Designing a minibinder against the exposed strand of a STAS/SEC14 domain

The target is a STAS/SEC14 domain-containing protein from Roseivirga, and the site poses a mixed chemical problem. A strand offers its backbone for pairing, with greasy side chains along it. A helix beside it adds both oily and positively charged residues, and a loop at the strand's far end is rich in acid. A binder has to satisfy all of these at once. Everything here, structures and outcomes alike, comes from computation; no assay has tested any of it.

Target sequence: MLLMVGYDDELNHVFGKIEGALTKDIASSYLSKVAEIAQENKCRKVITDLREAELFANQKEIEILSKELKGIGIEFGLKRAVLISKNINDYKVWENYNFRNGFKDIRLFSDEGVALEWMKL

The starting binder is a 67-residue minibinder.

Starting design: LRDLAREIRREYPGIEVRVYYDEESGLNVLDLTEKDNPSRTLTFGVPRLDPRVRRAIRRWVRRFARR

Computed backbone of the complex, before any changes:
């Protein structure tokens, strides 16, 4: 398992990647670091690469995490592109719970180039 | 992570490297910052370092150092 977070000053976005076991606790730690980096750089854009993640969070845990987002420091207007290659239905559940909690600027992508173009809009 | 941090500092003198354990996340953290541009950062979190994770970290550090 590897968690990585950085800031791309040229594209003005936070970027991150999770390889291996993606539990609720790992996801929470990742999002907390994203929020910290985004706030420090006054950045409103994040791209997250989960294409090599193995999802170990169930739907109840996904729901709980979505309700914790504001407390973690994720702002409603934070634009979040998420790259996925598997577990599409589970990540759709995540996207839907984000919407229900007011976090409407999240989208799933299979192609990095398409995600980057969406980030510009 | 201490040995890896030492190697990174040696190979990339312009990069500041910190290592610590984050009790809240349960992760060992490797924190990279460009000395001349402190907003430029790269952070890794791992529960433990194995050869696969070490190789992935080194690959990303190499990319980070070249920008």
């Amino acid at each position: 398992m590897l968690l990585m977070v950085g800031y791309d000053d040229e594209l003005n976005h936070v970027f991150g990647k999770i390889e291996g076991a993606l539990t609720k606790d790992i996801a929470s730690s990742y999002l907390s670091k994203v929020a910290e980096i985004a706030q420090e750089n006054k950045c409103r854009k994040v791209i997250t690469d989960l294409r090599e993640a193995e999802l170990f969070a169930n739907q109840k845990e996904i729901e709980i995490l979505s309700k914790e987002l504001k407390g973690i420091g994720i702002e409603f207007g934070l634009k979040r592109a998420v790259l996925i290659s598997k577990n599409i239905n589970d990540y759709k559940v995540w996207e839907n719970y984000n919407f229900r909690n007011g976090f409407k600027d999240i989208r799933l992508f299979s192609d990095e180039g398409v995600a980057l173009e969406w980030m510009k809009l | 992570l201490r040995d890896l941090a030492r190697e990174i500092r040696r190979e990339y003198p312009g990069i500041e490297v910190r290592v610590y354990y984050d009790e809240e996340s349960g992760l060992n953290v490797l924190d990279l910052t460009e000395k001349d541009n402190p907003s430029r950062t790269l952070t890794f979190g791992v529960p433990r370092l194995d050869p696969r994770v070490r190789r992935a970290i080194r690959r990303w550090v190499r990319r980070f150092a070249r920008r």

In its model, binder strand 3 lies along the target strand. The backbones of binder Thr41, Thr43 and Gly45 hydrogen-bond with target Tyr7, Val5 and Leu3. Between them, binder Leu42, Phe44 and Val46 reach target Met4, Phe15 and Leu2. Binder helix 2 adds Ile57 on target Leu2 and Trp60 on target Met4, while binder Arg67 forms a salt bridge with target Asp8. This design is the first running best.

Step 1. Can three contacts at the greasy end be reshaped together? The mutations are Leu27Ile, Pro47Val and Trp60His. Binder Leu27, in strand 2, touches target Met1, Leu3 and Ile26; Pro47, in a loop, touches Met1; Trp60 touches Met4. Prediction: the modelled interaction gets weaker, and the starting design stays the running best. Ile27 loses Leu3, while Val47 and His60 keep their old partners. New polar contacts from binder Asp22 and Asp31 to target Ser29 and Lys33 do not make up for it. Histidine is smaller and more polar than tryptophan, which may hurt beside Met4, but the three changes cannot be separated.

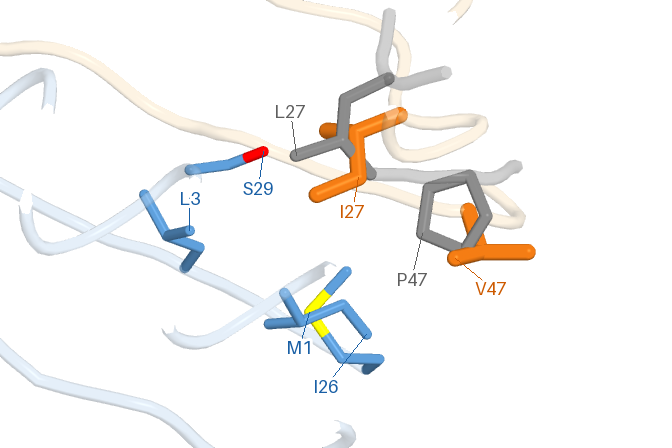
Close-up of Leu27Ile and Pro47Val near target Met1, Leu3, Ile26 and Ser29, with old side chains gray, new ones orange and target residues blue. Each close-up shows one of several predicted models, with close polar atoms joined by dashes; the text counts only contacts that most of the models share.

Step 2. What does an acid do at the end of the pairing strand? The mutation is Val46Glu. Binder Val46 packs against target Leu2. Prediction: a large loss, so the running best is unchanged. Glu46 gives up Leu2 and only grazes target Met1. The likely reason is that a charged side chain gains little from oily neighbors and finds no positive partner here.

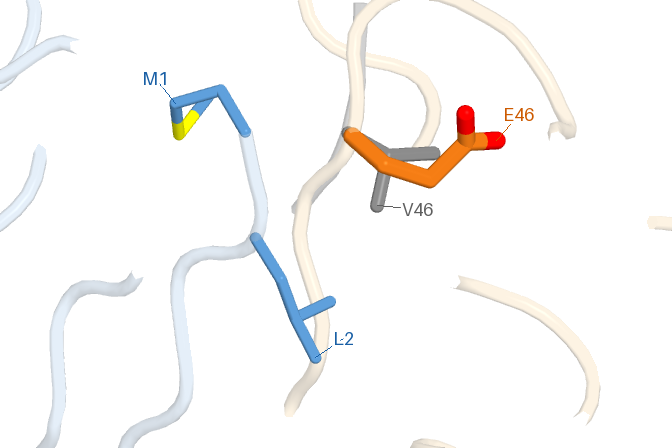
Close-up of Val46Glu with target Met1 and Leu2.

Step 3. Does a hydroxyl fit on the central aromatic ring? The mutation is Phe44Tyr. Binder Phe44, in the middle of strand 3, packs on target Leu2 and Met4. Prediction: the mutant scores far below the running best, which stays as it was. The model does not settle on a trustworthy placement for the complex, so there are no new contacts to interpret. One plausible cause is the cost of placing a polar group among greasy side chains.

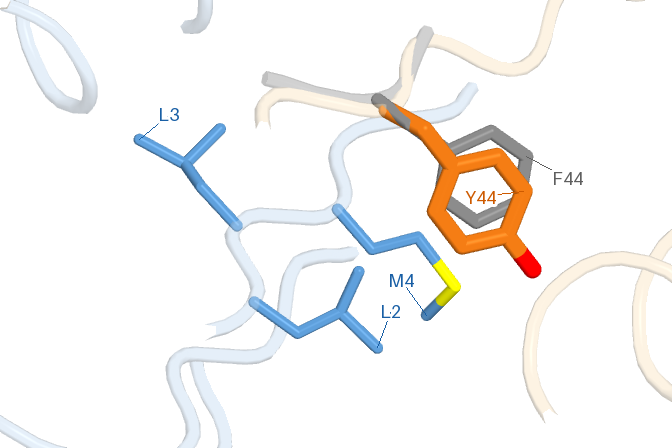
Close-up of Phe44Tyr with target Leu2, Leu3 and Met4.

Step 4. Can a strand threonine become a larger, oily residue? The mutation is Thr43Ile. Binder Thr43 pairs through its backbone with target Val5, and its side chain rests on target Lys33. Prediction: essentially no change, and the running best is kept. Ile43 retains the backbone bond but loses Lys33. Elsewhere, binder Asp22 and Glu24 gain hydrogen bonds to target Ser29 and Ser28, and Thr41 reaches Ile37, while binder Ile57 lets go of Leu2. These gains and losses may roughly cancel.

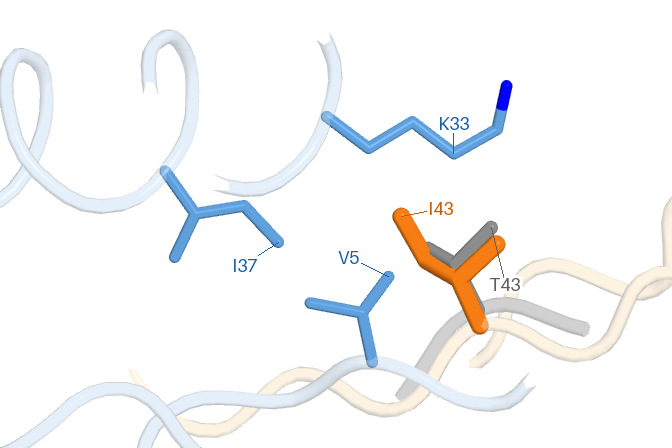
Close-up of Thr43Ile with target Val5, Lys33 and Ile37.

Step 5. Will more oily bulk along the strand help? The mutations are Thr43Leu, Phe44Trp and Pro47Phe. In the running best, binder Thr43 pairs with target Val5 and touches Lys33, Phe44 covers Leu2 and Met4, and Pro47 sits on Met1. Prediction: computed to be strongly unfavorable; the starting design remains the running best. The binder shifts on the target. Trp44 keeps Met4 but loses Leu2, and binder Val46 and Ile57 lose Leu2 as well. Phe47 still meets Met1, and Trp60 picks up Phe15. The added bulk may be too much for the space, though no single mutation can be blamed.

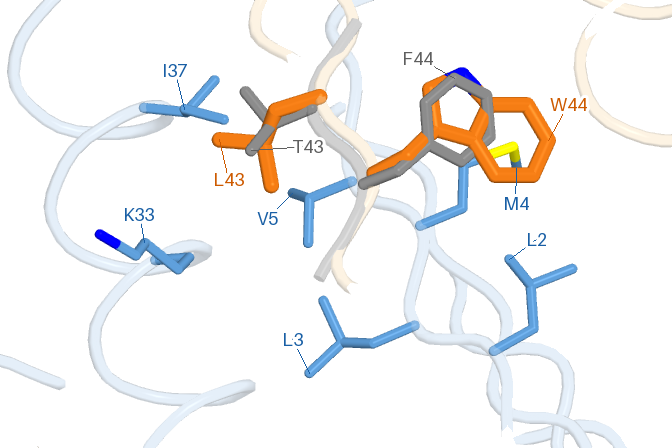
Close-up of Thr43Leu and Phe44Trp with target Leu2, Leu3, Met4, Val5, Lys33 and Ile37.

Step 6. What if position 46 turns polar but stays small and uncharged? The mutation is Val46Thr. Binder Val46 packs on target Leu2. Prediction: a gain, and Val46Thr is carried forward into a new running best. Thr46 gives up the packing on Leu2, and its side chain hydrogen-bonds to the backbone of target Met1. Threonine is close to valine in size, so it probably adds a polar contact without crowding the site.

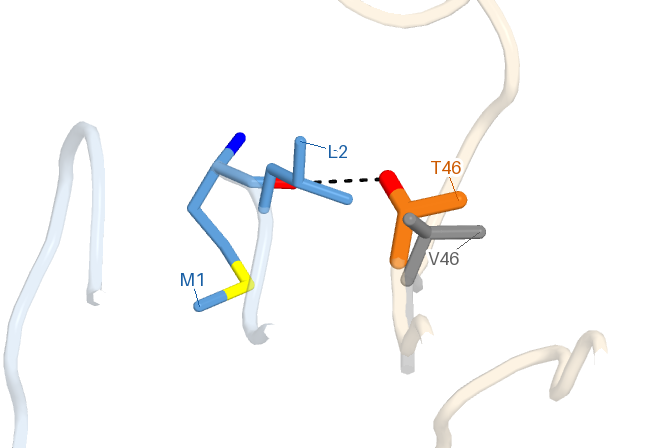
Close-up of Val46Thr with target Met1 and Leu2.

Step 7. Can branched, oily residues strengthen the strand and the loop after it? On the design carrying Thr46, the mutations are Thr41Val, Gly45Ile and Pro47Ile. Binder Thr41 and Gly45 make backbone hydrogen bonds with target Tyr7 and Leu3, and Pro47 touches Met1. Prediction: a large loss, so the Thr46 design stays the running best. Oddly, the listed contacts look richer: both backbone bonds persist, Val41 adds Ile37, Ile45 adds Leu3 and Lys33, and Ile47 keeps Met1. The contacts do not explain this result.

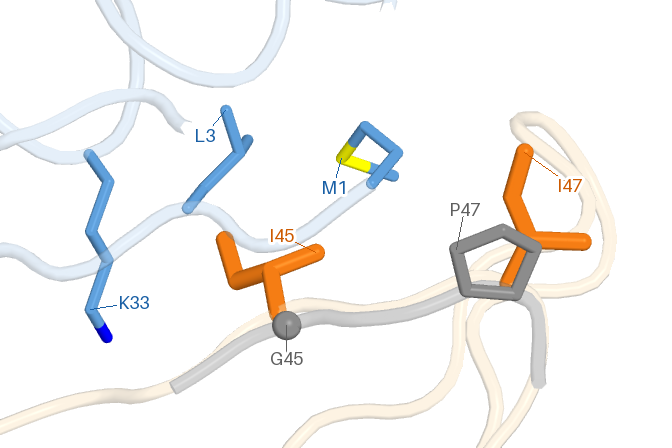
Close-up of Gly45Ile and Pro47Ile with target Met1, Leu3 and Lys33.

Step 8. Does the arginine near the acidic loop need its charge? The mutation is Arg40Ile. Binder Arg40, at the start of strand 3, makes only slight contact with target Tyr7 and Asp9. Prediction: the mutant falls far below the running best, which does not change. The modelled complex is too uncertain to read contacts from. Swapping a positive charge for an oily side chain beside acidic residues is a reasonable suspect.

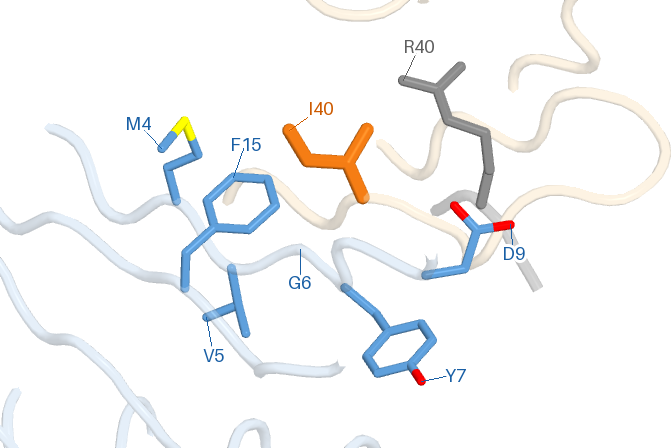
Close-up of Arg40Ile, laid onto the earlier design's pose, with target Met4, Val5, Gly6, Tyr7, Asp9 and Phe15.

Step 9. Can oily and polar roles be traded across the interface? The mutations are Asn37Phe, Thr46Ile and Trp60Gln. Binder Asn37, in a loop, hydrogen-bonds to target Asp9; Thr46 bonds to the backbone of Met1; Trp60 packs on Met4. Prediction: the interaction gets much weaker, and the running best is retained. Phe37 finds no lasting partner, Ile46 returns to Leu2 without the hydrogen bond, and Gln60 still touches Met4. Binder Arg40 gains a salt bridge with Asp9, which is not enough. Two lost hydrogen bonds may matter, but the mutations came together.

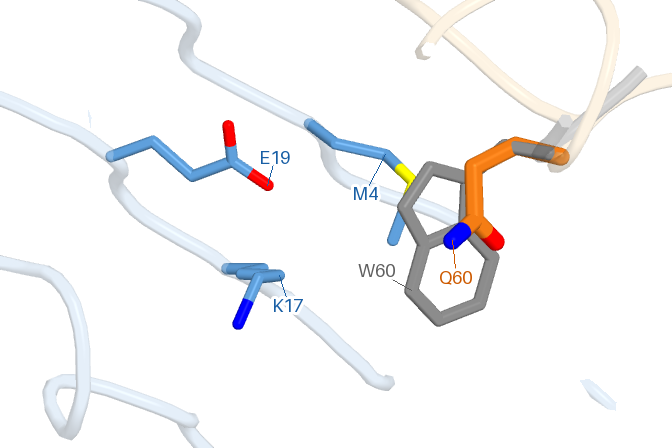
Close-up of Trp60Gln with target Met4, Lys17 and Glu19.

Step 10. Is any oily residue enough at position 44? The mutation is Phe44Val. Binder Phe44 covers target Leu2 and Met4. Prediction: a severe loss; the running best still has phenylalanine. Val44 touches Leu2 but no longer reaches Met4. The simplest inference is size: valine is too small to cover both.

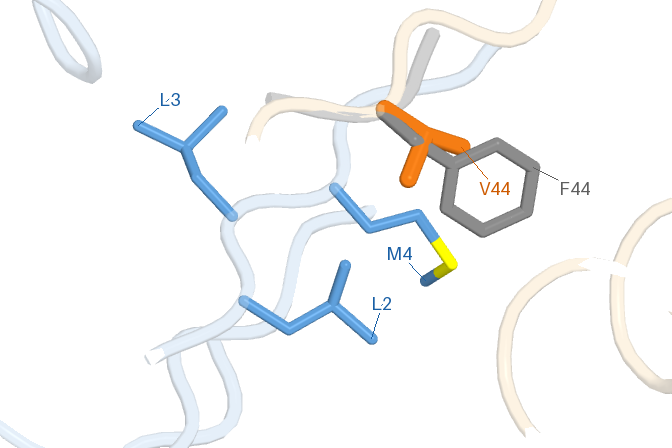
Close-up of Phe44Val with target Leu2, Leu3 and Met4.

Step 11. Does Phe44Tyr fare differently now that Thr46 is in place? It is the same mutation as in step 3, on a new background, with binder Phe44 again resting on target Leu2 and Met4. Prediction: strongly unfavorable once more, and the running best stands. This time the model shows Tyr44 on the same two residues, with binder Leu27 also meeting Met1. With the packing kept, the added hydroxyl in oily surroundings is the likeliest cost.

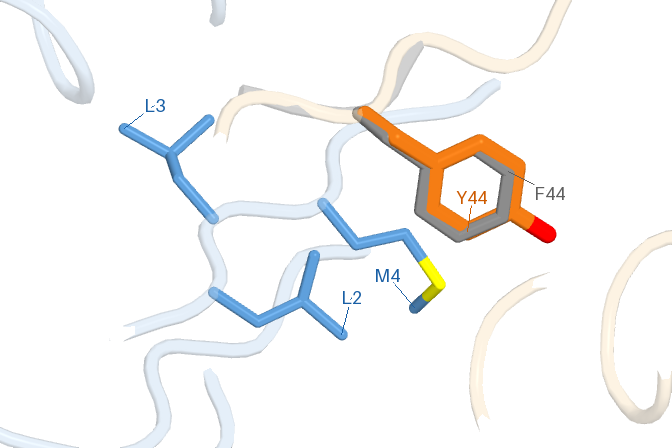
Close-up of Phe44Tyr with target Leu2, Leu3 and Met4.

Step 12. Can new charges pay their way at the edges? The mutations are Ser25Arg, Thr46Ile and Arg67Glu. Binder Ser25 barely meets target Ile26 and Ser29, Thr46 bonds to the backbone of Met1, and Arg67 forms a salt bridge with Asp8. Prediction: far below the running best, which is kept. Arg25 gains a good deal, including a salt bridge with target Glu36 and a hydrogen bond to Ser32, but it also sits near the like-charged Lys33. Ile46 loses its hydrogen bond, Glu67 loses Asp8, and binder Leu27 leaves Ile26. Putting an acid where Arg67 faced an acid is a likely part of the cost, though not an isolated one.

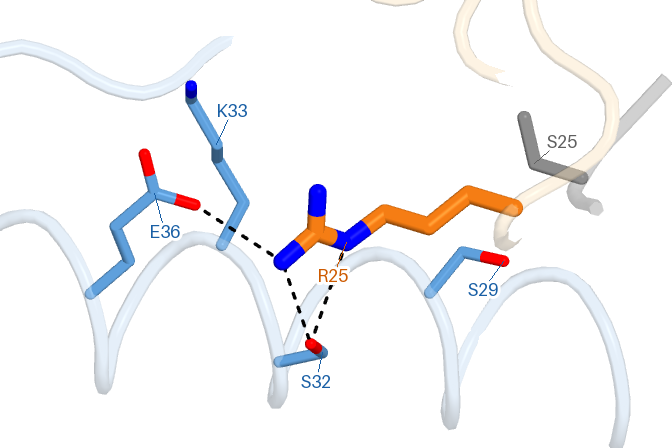
Close-up of Ser25Arg with target Ser29, Ser32, Lys33 and Glu36.

Step 13. What do two added lysines and a long, flexible side chain do? The mutations are Glu34Lys, Ser39Lys and Gly45Met. Binder Glu34 has no steady partner, Ser39 lightly touches target Tyr7, Asp9 and Asn41, and Gly45 pairs through its backbone with Leu3. Prediction: a gain, and all three mutations join Thr46 in a new running best. Lys39 now packs on Asp9, and Met45 keeps the backbone bond while covering Leu3 and Lys33. Binder Arg40 gains a salt bridge with Asp8, while Thr43 loses Lys33. Positive charge near the acidic loop probably helps, but the credit cannot be divided, and Lys34 still touches nothing steadily.

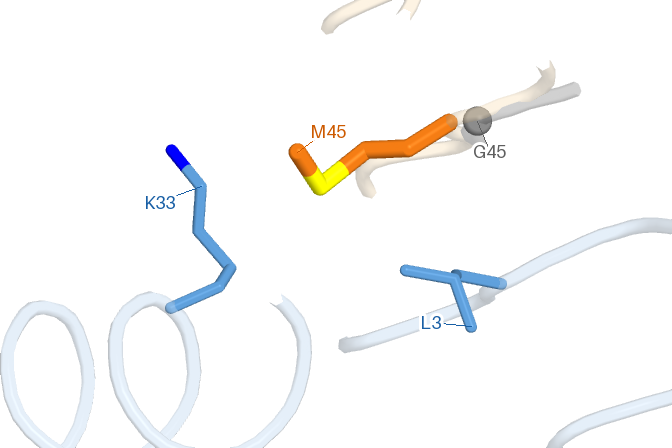
Close-up of Gly45Met with target Leu3 and Lys33.

Step 14. Can a smaller aromatic replace the helix tryptophan? The mutation is Trp60Tyr. Binder Trp60 now packs on target Met4, Phe15 and Lys17. Prediction: about level, so the running best keeps tryptophan. Tyr60 holds Met4 and Lys17, loses Phe15 and hydrogen-bonds to Glu19, while binder Arg40 loses its salt bridge with Asp8. A new polar contact may offset the lost packing.

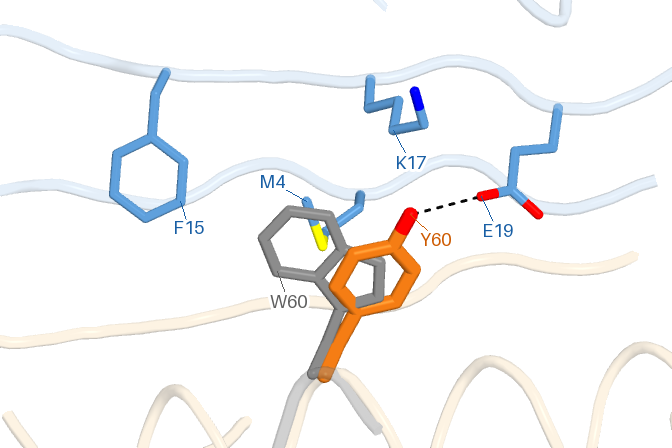
Close-up of Trp60Tyr with target Met4, Phe15, Lys17 and Glu19.

Step 15. How much do the salt bridges of Arg40 contribute? The mutation is Arg40Thr. In the running best, binder Arg40 is modelled in salt bridges with target Asp8, Asp9 and Glu10. Prediction: no real difference, and arginine stays in the running best. Thr40 only brushes Tyr7 and Asp9. Salt bridges at a water-exposed edge often add little net strength, which may be why losing them costs so little here.

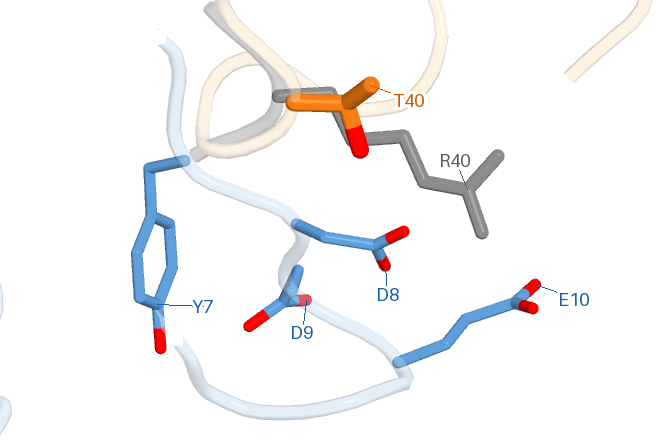
Close-up of Arg40Thr with target Tyr7, Asp8, Asp9 and Glu10.

Step 16. Can polar groups take over at three outer positions? The mutations are Leu27Tyr, Trp60Arg and Arg67Gln. Binder Leu27 makes light contact with target Leu3, Ile26 and Ser29, Trp60 packs on Met4, Phe15 and Lys17, and Arg67 bridges to Asp8. Prediction: a loss, leaving the running best in place. Tyr27 packs on Met1, Leu3 and Ser29, and binder Thr43 regains Lys33. But Arg60 keeps only Met4 and brings its charge close to Lys17, and Gln67 loses Asp8. Like charges at position 60 are a plausible contributor.

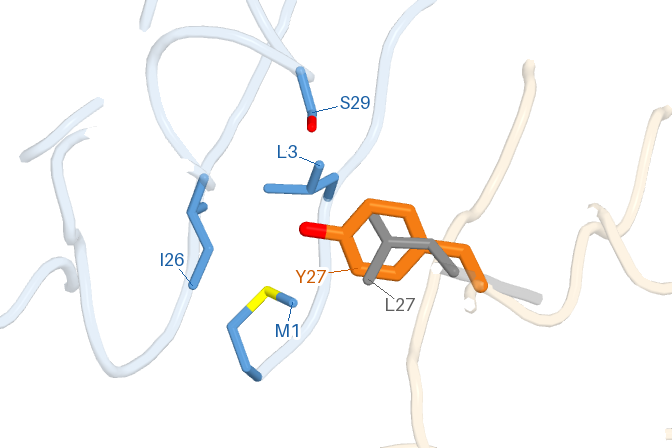
Close-up of Leu27Tyr with target Met1, Leu3, Ile26 and Ser29.

Step 17. Is a trimmed oily side chain acceptable at position 42? The mutation is Leu42Val. Binder Leu42, in strand 3, packs on target Met4. Prediction: practically unchanged, so leucine remains in the running best. Val42 keeps Met4 and adds Gly6, and binder Thr43 touches Lys33 again. Both side chains are oily and similar in size, which fits the even result.

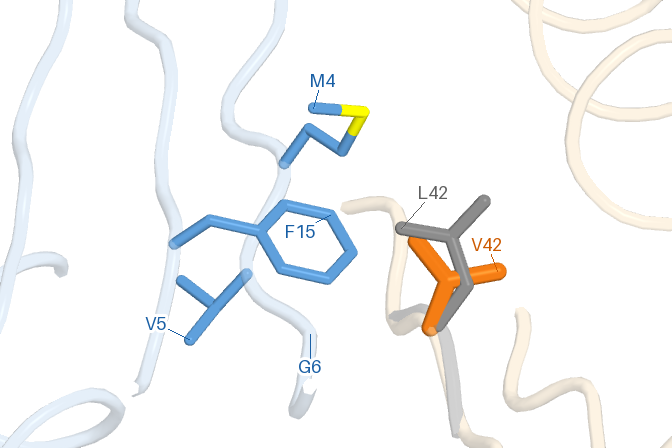
Close-up of Leu42Val with target Met4, Val5, Gly6 and Phe15.

Step 18. Are lysine and arginine interchangeable near the acids? The mutations are Leu27Val, Lys39Arg and Arg67Lys. Binder Leu27 lightly touches target Leu3, Ile26 and Ser29, Lys39 packs on Asp9, and Arg67 forms a salt bridge with Asp8. Prediction: weaker, and the running best is unchanged. Val27 loses steady contact, Arg39 moves to Tyr7 with packing and a hydrogen bond, and Lys67 only grazes Asp8. Binder Thr43 regains Lys33. Charge is preserved at both positions, so charge alone does not account for the loss, and the combination hides which swap matters most.

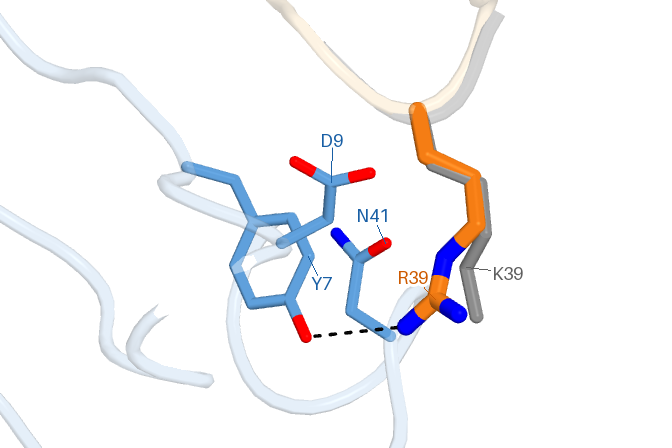
Close-up of Lys39Arg with target Tyr7, Asp9 and Asn41.

Step 19. What happens when charge enters the strand and its neighboring loop? The mutations are Tyr20Met, Asn37Asp and Leu42Arg. Binder Tyr20 barely reaches target Lys33, Asn37 hydrogen-bonds to Asp9, and Leu42 packs on Met4. Prediction: a large loss, and the running best stays put. Met20 has no steady partner, Asp37 sits near the like-charged Asp9, and Arg42 makes only faint contact along the target strand. Binder Lys39 and Arg40 also lose their acidic partners, though Thr43 touches Lys33. Repulsion between the two acids is a likely factor among several.

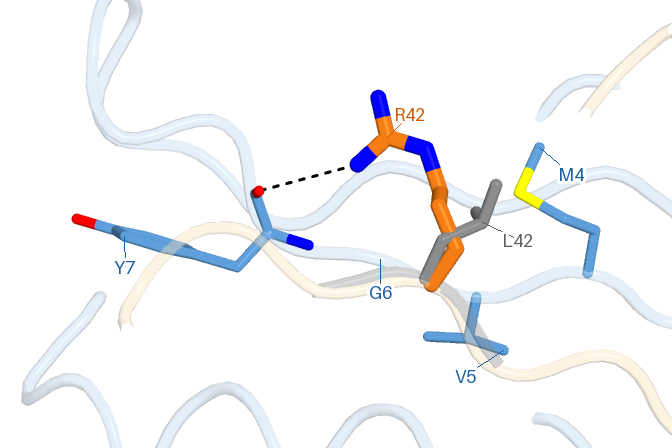
Close-up of Leu42Arg with target Met4, Val5, Gly6 and Tyr7.

The overall best is therefore the design from step 13, which is the starting binder plus Glu34Lys, Ser39Lys, Gly45Met and Val46Thr. It is predicted to outdo the start.

Final design: LRDLAREIRREYPGIEVRVYYDEESGLNVLDLTKKDNPKRTLTFMTPRLDPRVRRAIRRWVRRFARR

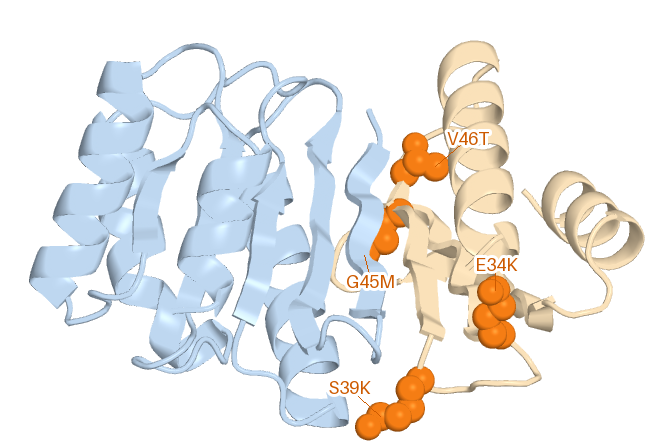
The whole final complex, with the target pale blue, the binder pale orange and the side chains that differ from the start shown as orange spheres.

What does this target want from a binder? The predictions favor a strand that pairs with target Leu3, Val5 and Tyr7 through the backbones of binder positions 45, 43 and 41. Pairing alone is not enough, since step 7 keeps all three bonds and still loses badly.

Position 44 gives the clearest lesson. Phenylalanine is favored over target Leu2 and Met4: tyrosine fails twice and valine once, each tested alone, and tryptophan fails in a combination. Position 42 accepts leucine or valine, while arginine there appears only in a losing set. Position 46 favors threonine, which can bond to the backbone of Met1. Glutamate is a poor choice there, and isoleucine appears only in losing combinations. At position 43, threonine and isoleucine come out about even.

On the helix, position 60 suits a large aromatic, with tryptophan and tyrosine about equal. Histidine, glutamine and arginine all appear in losing sets, so the case against them is suggestive only. At position 45, methionine arrives with a winning set and isoleucine with a losing one, and neither is isolated.

Near target Asp8, Asp9 and Glu10, the predictions lean toward positive or neutral polar side chains and away from acids. Lysine at 39, asparagine at 37 and arginine at 67 fit that pattern, but none has been tested alone. Arginine at 40 can become threonine at little cost, whereas isoleucine, tried on an earlier background, does badly. Changes at 27 and 47 appear only in losing combinations, so keeping leucine and proline there is the cautious choice. Above all, more contacts do not guarantee a better prediction, and mutations tested one at a time teach the most.